Mutating an antibody Fv against a BspA family leucine-rich repeat surface protein

The target, from a BspA family leucine-rich repeat surface protein: MKQIIVENKQHLLELLKDENLDLLSLDISKLDDLSEVFKGSKRKNFSGIGTWDTSNVKNMREMFAYAEHFNENIND

The starting Fv: VH: EVQLVESGGGLIQPGGSLRLSCVVSGFNVYNWFMSWIRQAPGKGLEWVSVIAGKKKTLYADSVKGRFTISRDSSQNTLYLQMNSLRAEDTAVYYCARFVGTLDAWGQGTLVTVSS VL: DIQMTQSPSPLSASVGDRVTITCQASQDIYSALNWYQQKPGKAPKLLIHDATKLRAGVPSRFSGSGSGTDFTFTISSLQPEDIATYYCQQWVMFKLTFGGGTKVEIK

Predicted structure:
């Protein structure tokens, strides 16, 4: 359920300062640049990114660079 | 507990089609970026395809136009539809979750393309 | 179309040796490079992400360095359980190309 229309990359960066924000709530379909949006993020849960309409996105460079916490909860 | 289980591999003649399945538990396949990786017997790892969002899919040049990645949230399953198969497509196929790394992998399913 | 060139392949060393594996990218990939370990019959396991960051639970004898186009993976003191094939993998623009692999064997 998309409840927040993200207007531009700066708006997304402001929203993502809340590392507990539910990513399913974001409509990012207006964006063409997701580069570095999670760079250095301490977010523990990236669930919801698969639902993002990224069809207009031309740049995903370093989107997850130095994100650290997804190393948890992996079944070896 | 995250688990990924591939199935649907087998022996097929050149020109044939197969659909691979990857049943996921411990997370919703629709909520994450997902990828297929293959490894020919005795060879290195080769990336095949990724779903990077609701409508964005990317493919290796060697499979573009022949393979289609998709997912079904109701069955929590990732698919790889493989058409026009060639001998060089013979490999173990892995599904994996992608989040800047391939952080969770299945055990693989073997596809053999031979006349 | 980023090419990843990995060397050496194969590599033989003694227990306790320092092992160094290199990976070169055909263009700048920043630090978007991961290192995986694969043992026979098993799926690969992530060891290092973002060129230098050790995954939780990975022994400290493993390390990575580099950025841009030249990357190095090091095992400071090779142990018998480190027999495996090691792969680098870049993920710039989500085309997830792998190096050719380095099979590490113990003499």
């Amino acid at each position: 359920m998309k409840q927040i229309i993200v207007e531009n990359k700066q708006h997304l960066l402001e929203l993502l300062k809340d590392e507990n924000l539910d990513l399913l709530s974001l409509d990012i379909s207006k964006l063409d640049d997701l580069s570095e949006v999670f760079k250095g993020s301490k977010r523990k849960n990236f669930s919801g990114i698969g639902t993002w309409d990224t069809s207009n996105v031309k740049n995903m460079r370093e989107m997850f660079a130095y994100a650290e916490h997804f190393n948890e909860n992996i079944n070896d | 507990e995250v688990q990924l289980v591939e199935s649907g591999g087998g022996l097929i003649q050149p020109g044939g089609s197969l659909r691979l399945s990857c049943v996921v538990s411990g997370f919703n396949v629709y909520n994450w970026f997902m990828s297929w990786i293959r490894q020919a017997p005795g060879k290195g790892l080769e990336w095949v395809s990724v779903i990077a969002g609701k409508k964005k899919t990317l493919y290796a040049d060697s499979v573009k136009g022949r393979f289609t990645i998709s997912r079904d949230s109701s069955q929590n399953t990732l698919y790889l539809q493989m058409n026009s198969l060639r001998a060089e497509d013979t490999a173990v196929y892995y599904c994996a979750r992608f989040v800047g790394t391939l952080d969770a992998w299945g055990q693989g399913t073997l596809v053999t393309v031979s006349s | 179309d980023i090419q990843m060139t990995q060397s050496p392949s194969p590599l033989s060393a003694s227990v306790g040796d320092r092992v160094t594996i290199t990976c070169q990218a055909s263009q700048d990939i920043y630090s978007a490079l991961n290192w995986y370990q694969q043992k026979p019959g098993k799926a690969p396991k992530l060891l290092i992400h973002d060129a230098t960051k050790l995954r939780a639970g990975v022994p400290s004898r493993f390390s990575g360095s580099g950025s841009g186009t030249d990357f190095t993976f090091t095992i400071s003191s090779l142990q018998p359980e480190d027999i495996a094939t090691y792969y680098c993998q870049q993920w710039v623009m989500f085309k997830l190309t792998f190096g050719g692999g380095t099979k590490v064997e113990i003499k």

Numbering is sequential along each chain, not by an antibody scheme. H: and L: mark the heavy and light chains, and unprefixed residues are the target's. Nothing here is measured in a lab; structures and effects alike are computational predictions.

The site is mostly loop, with a short helical turn from Ile49 to Thr51. Phe46, Ile49, Met60, Met63, Phe64 and Phe70 form a hydrophobic surface, met by H:Phe33, H:Val99, L:Trp91 and L:Phe94, all of which touch Phe64. Around it, CDR-H1 and CDR-H2 hydrogen-bond to target backbone, while the light chain covers Arg61, Glu62 and Tyr66. Each mutant is built on and compared with the incumbent, the best design so far.

The first mutant, H:Lys55Gly with H:Lys56Leu, ranks higher than the start. H:Lys55 only grazes Asp53 and Ser55, whereas the glycine's backbone hydrogen-bonds to Thr54. H:Leu56 gives up the lysine's bond to the Val57 backbone, but bonds to Thr54 through its own backbone and rests against Met60. Glycine's flexibility may let CDR-H2 settle while leucine reaches the hydrophobic surface. Both mutations are carried forward.

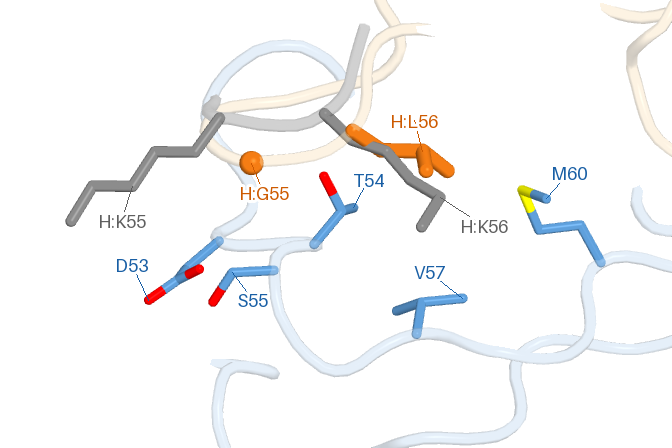
H:Lys55Gly and H:Lys56Leu near Thr54, Val57 and Met60, with old side chains gray, new ones orange and target residues blue. Throughout, dashed lines are the polar contacts of just the one model drawn; the text follows the consensus of the predictions, so the two can differ.

With H:Gly100Leu and L:Trp91Arg, the modelled interaction gets much weaker. In the incumbent, H:Gly100 brushes Phe64 and L:Trp91 lies against Glu62, Phe64 and Ala65. The mutant cannot be placed reliably, so crowding or an awkward charge beside Phe64 is only an inference.

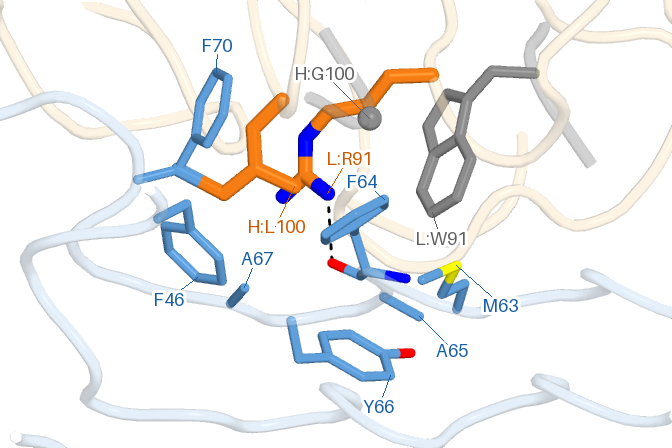
H:Gly100Leu and L:Trp91Arg beside Phe64, Ala65 and Phe70.

H:Trp32Arg with L:Tyr30Phe has a large negative predicted effect. There is no dependable pose, but H:Trp32 normally covers Phe46 and Ser47, and L:Tyr30 hydrogen-bonds to Arg61. Arginine may be a poor partner for Phe46, and phenylalanine lacks tyrosine's hydrogen-bonding hydroxyl.

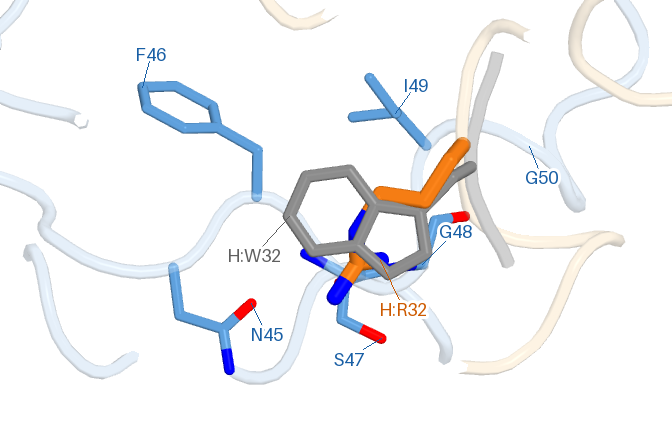
H:Trp32Arg near Phe46 and Ser47, overlaid on the incumbent's pose.

Combining H:Tyr30Leu and H:Gly53Trp gives a mutant that ranks far lower. H:Tyr30 leans on Thr51, and H:Gly53 lies close to Ile49, Gly50, Trp52 and Thr54. The new contacts are uncertain, but an indole probably cannot fit where the backbones approach so closely.

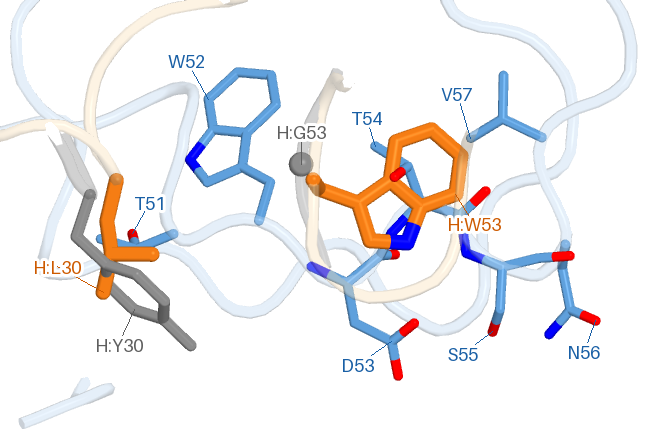
H:Tyr30Leu and H:Gly53Trp near Thr51, Trp52 and Thr54, overlaid on the incumbent's pose.

For H:Asn31Arg with L:Asp50Glu, the predicted effect is negative. The arginine keeps the backbone bonds to Gly48, Ile49 and Gly50, and adds a salt bridge to Asp22 and contact with Asp76. However, the longer L:Glu50 loses the hydrogen bond to the Tyr66 backbone, while H:Phe33 slips off Met63 and L:Trp91 off Ala65. Gains at the rim apparently do not pay for a looser centre.

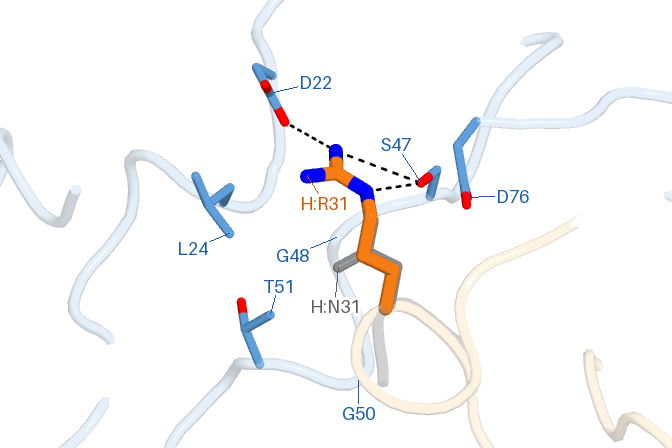
H:Asn31Arg with Asp22, Ser47, Gly48 and Asp76.

H:Arg97Ala and L:Ala56Arg together make the modelled interaction far weaker. Neither original residue touches the target consistently, and no reliable pose emerges, so contacts do not explain this. H:Arg97, at the base of CDR-H3, may support that loop's shape.

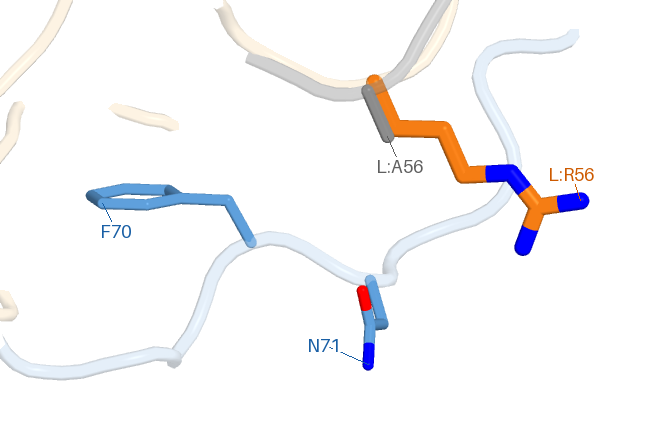
L:Ala56Arg near Phe70 and Asn71, overlaid on the incumbent's pose.

With H:Asn31Glu and L:Lys53Arg, the modelled interaction gets stronger. H:Glu31 preserves the asparagine's bonds to Ser47 and the target backbone and also reaches Leu24, while its neighbour H:Trp32 gains a hydrogen bond to Ser47. Where L:Lys53 simply rests on Tyr66, arginine adds a bond to that residue's backbone and a salt bridge to Glu68, as its broad guanidinium group allows. Either mutation could be responsible, since each adds contacts while keeping the old ones. This becomes the incumbent.

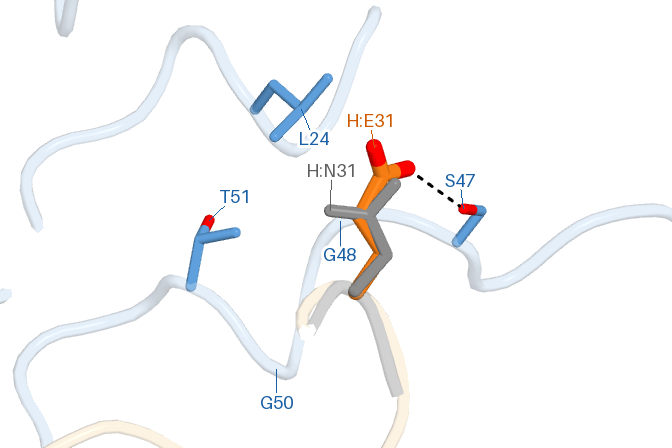
H:Asn31Glu with Leu24, Ser47 and Gly48.

The mutant carrying H:Tyr30His and H:Leu56Phe ranks far lower. Both positions keep their contacts, the first with the Thr51 backbone and the second with Thr54 and Met60. H:Glu31 loses its packing against Ser47 and H:Trp32 its hydrogen bond there, but that hardly accounts for so large a drop.

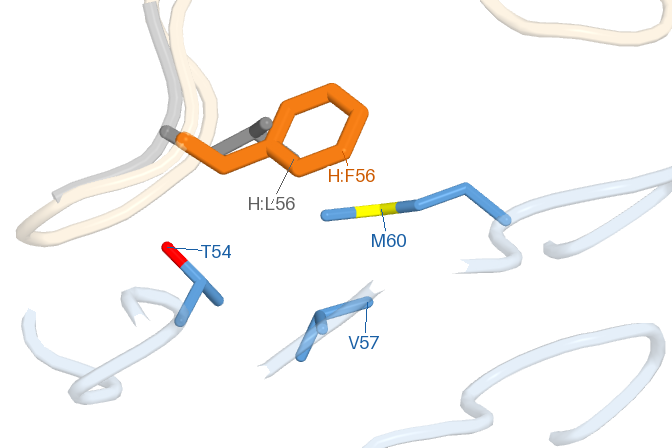
H:Leu56Phe beside Thr54, Val57 and Met60.

The predicted effect of H:Val99Leu with L:Asp50Asn is strongly negative. H:Val99 nestles among Phe46, Phe64 and Phe70, and L:Asp50 bonds to the Tyr66 backbone. With no trustworthy pose, two guesses remain: leucine is too long for the aromatic cluster, or the neutral amide is a poorer hydrogen-bond acceptor than the carboxylate.

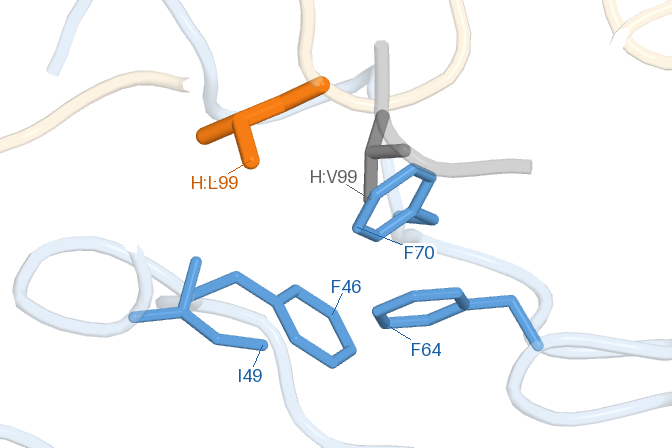
H:Val99Leu among Phe46, Ile49, Phe64 and Phe70.

L:Trp91His with L:Val92Tyr leaves the ranking about where it is. The smaller histidine only skims Phe64 and Ala65, which tryptophan covers well. L:Tyr92 keeps the backbone bond to Glu62 and adds packing against Arg61 and Glu62, so gain and loss may cancel. The incumbent stays.

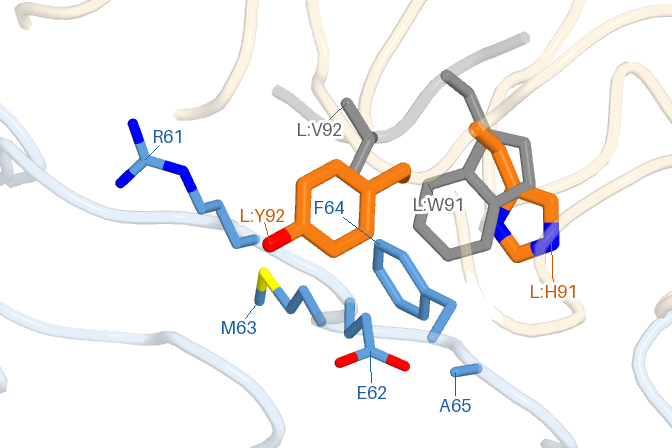
L:Trp91His and L:Val92Tyr with Arg61, Glu62, Phe64 and Ala65.

After H:Phe33Trp and L:Met93Gln, the modelled interaction is much weaker. The tryptophan bonds to the Ile49 backbone and reaches Met60, but leaves Gly50. Nearby, H:Glu31 loses its packing against Leu24 and Gly48, and H:Trp32 its bond to Ser47, suggesting that the larger ring displaces CDR-H1. L:Gln93 also retains little of methionine's contact with Arg61.

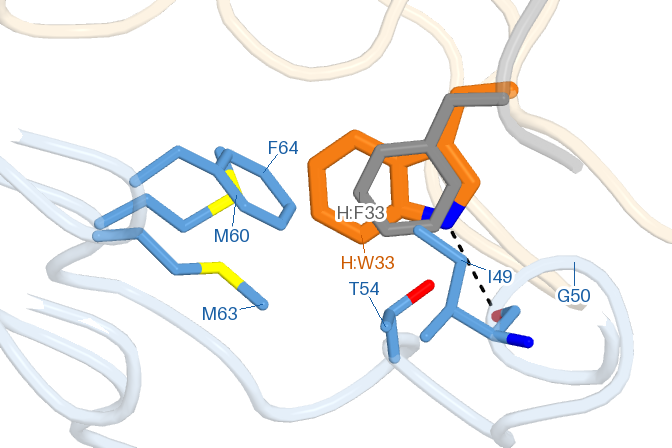
H:Phe33Trp among Ile49, Gly50, Met60, Met63 and Phe64.

H:Tyr30Trp paired with H:Phe33Met ranks far lower. The original residues supply a backbone bond to Thr51 and packing against Ile49, Gly50, Met63 and Phe64. The mutant's placement is uncertain; flexible methionine may replace a flat ring poorly, or tryptophan may disturb the loop.

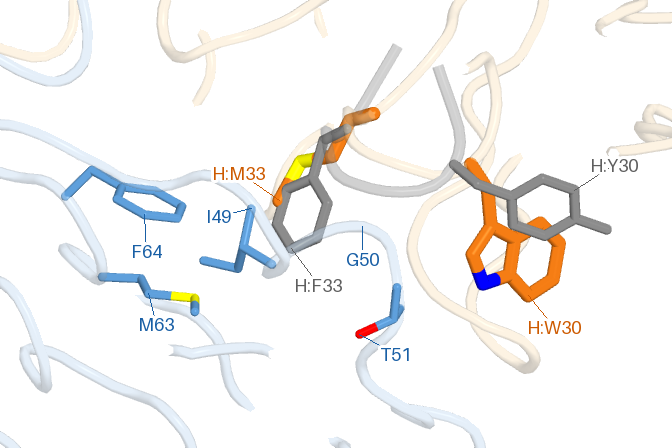
H:Tyr30Trp and H:Phe33Met near Ile49, Thr51, Met63 and Phe64.

For H:Phe33Val with L:Ala56Tyr, the predicted effect is large and negative. No convincing pose results. Valine is probably too short to span Ile49 to Phe64, and tyrosine may crowd Glu72, which L:Ala56 touches in this incumbent.

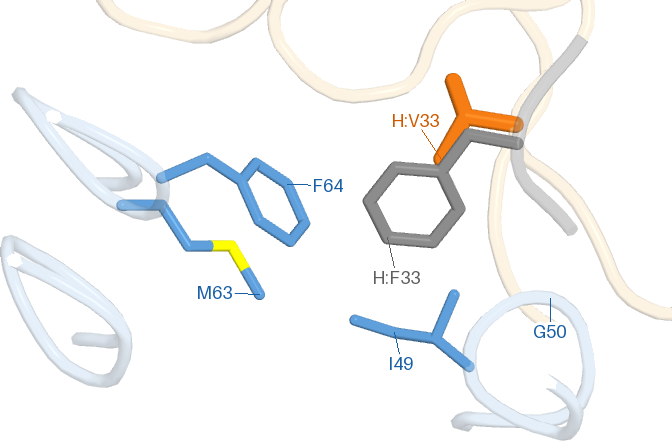
H:Phe33Val with Ile49, Gly50, Met63 and Phe64.

Introducing H:Gly53Gln and H:Val99Ile weakens the modelled interaction greatly. The new contacts cannot be read with confidence, but both mutations add bulk in seemingly tight places, one beside Gly50 and Trp52, the other among the target's phenylalanines.

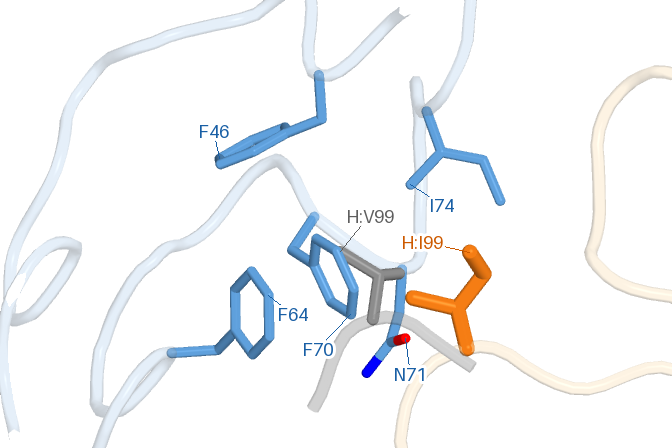
H:Val99Ile beside Phe46, Phe64 and Phe70.

A mutant with H:Leu56Lys and L:Arg55Gln ranks much lower. The restored lysine regains its bond to the Val57 backbone and still touches Met60, while L:Gln55 loses arginine's glancing contact with Ile74. The bonds from H:Tyr30 to Thr51 and H:Trp32 to Ser47 also disappear. Leucine may suit the Met60 surface better, though the light-chain mutation could matter as much.

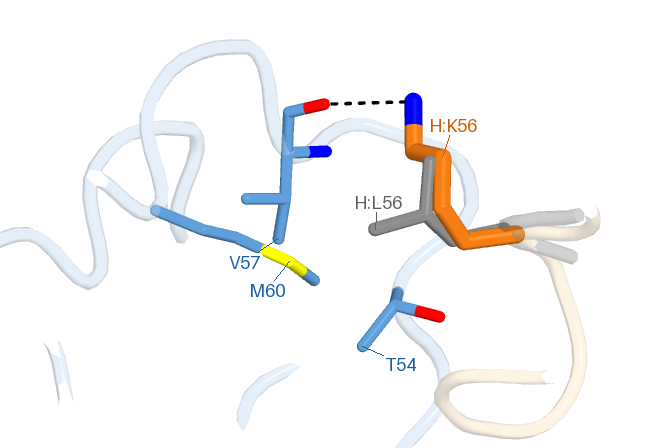
H:Leu56Lys beside Thr54, Val57 and Met60.

The best design carries H:Asn31Glu, H:Lys55Gly, H:Lys56Leu and L:Lys53Arg. It ranks far higher than the start, and its interface is predicted with confidence.

Its sequence: VH: EVQLVESGGGLIQPGGSLRLSCVVSGFNVYEWFMSWIRQAPGKGLEWVSVIAGKGLTLYADSVKGRFTISRDSSQNTLYLQMNSLRAEDTAVYYCARFVGTLDAWGQGTLVTVSS VL: DIQMTQSPSPLSASVGDRVTITCQASQDIYSALNWYQQKPGKAPKLLIHDATRLRAGVPSRFSGSGSGTDFTFTISSLQPEDIATYYCQQWVMFKLTFGGGTKVEIK

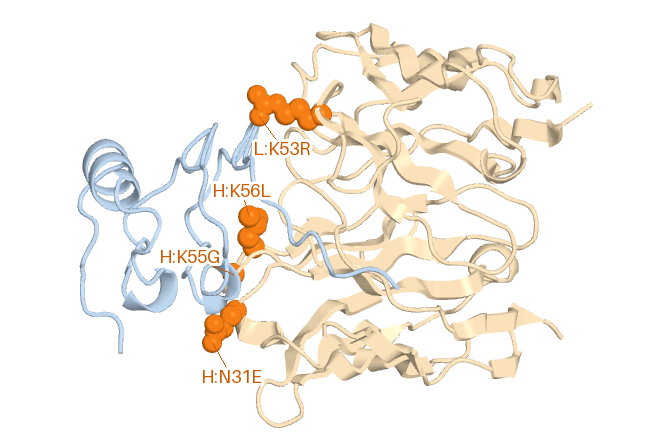
The whole final complex, with the target pale blue, the binder pale orange and side chains that differ from the start as orange spheres.

Because the mutations come in pairs, preferences at single positions are inferences. The predictions favor a closely fitted hydrophobic centre around Phe64, with an aromatic H:Phe33 and a compact H:Val99, flanked by H:Trp32 and L:Phe94. L:Trp91 can give way to histidine, at least alongside L:Tyr92. In CDR-H2 they favor H:Gly53 and H:Gly55, which seem to let backbone meet target, and an aliphatic H:Leu56 against Met60. At the rim they favor polar side chains that keep or extend the hydrogen bonding: H:Glu31 at Ser47, a short acidic L:Asp50 at Tyr66, and L:Arg53 reaching Glu68. They argue against resizing the central H:Phe33 or H:Val99, adding bulk at H:Gly53 or H:Gly100, replacing interface tryptophans with arginine, and gaining peripheral contacts at the expense of central ones.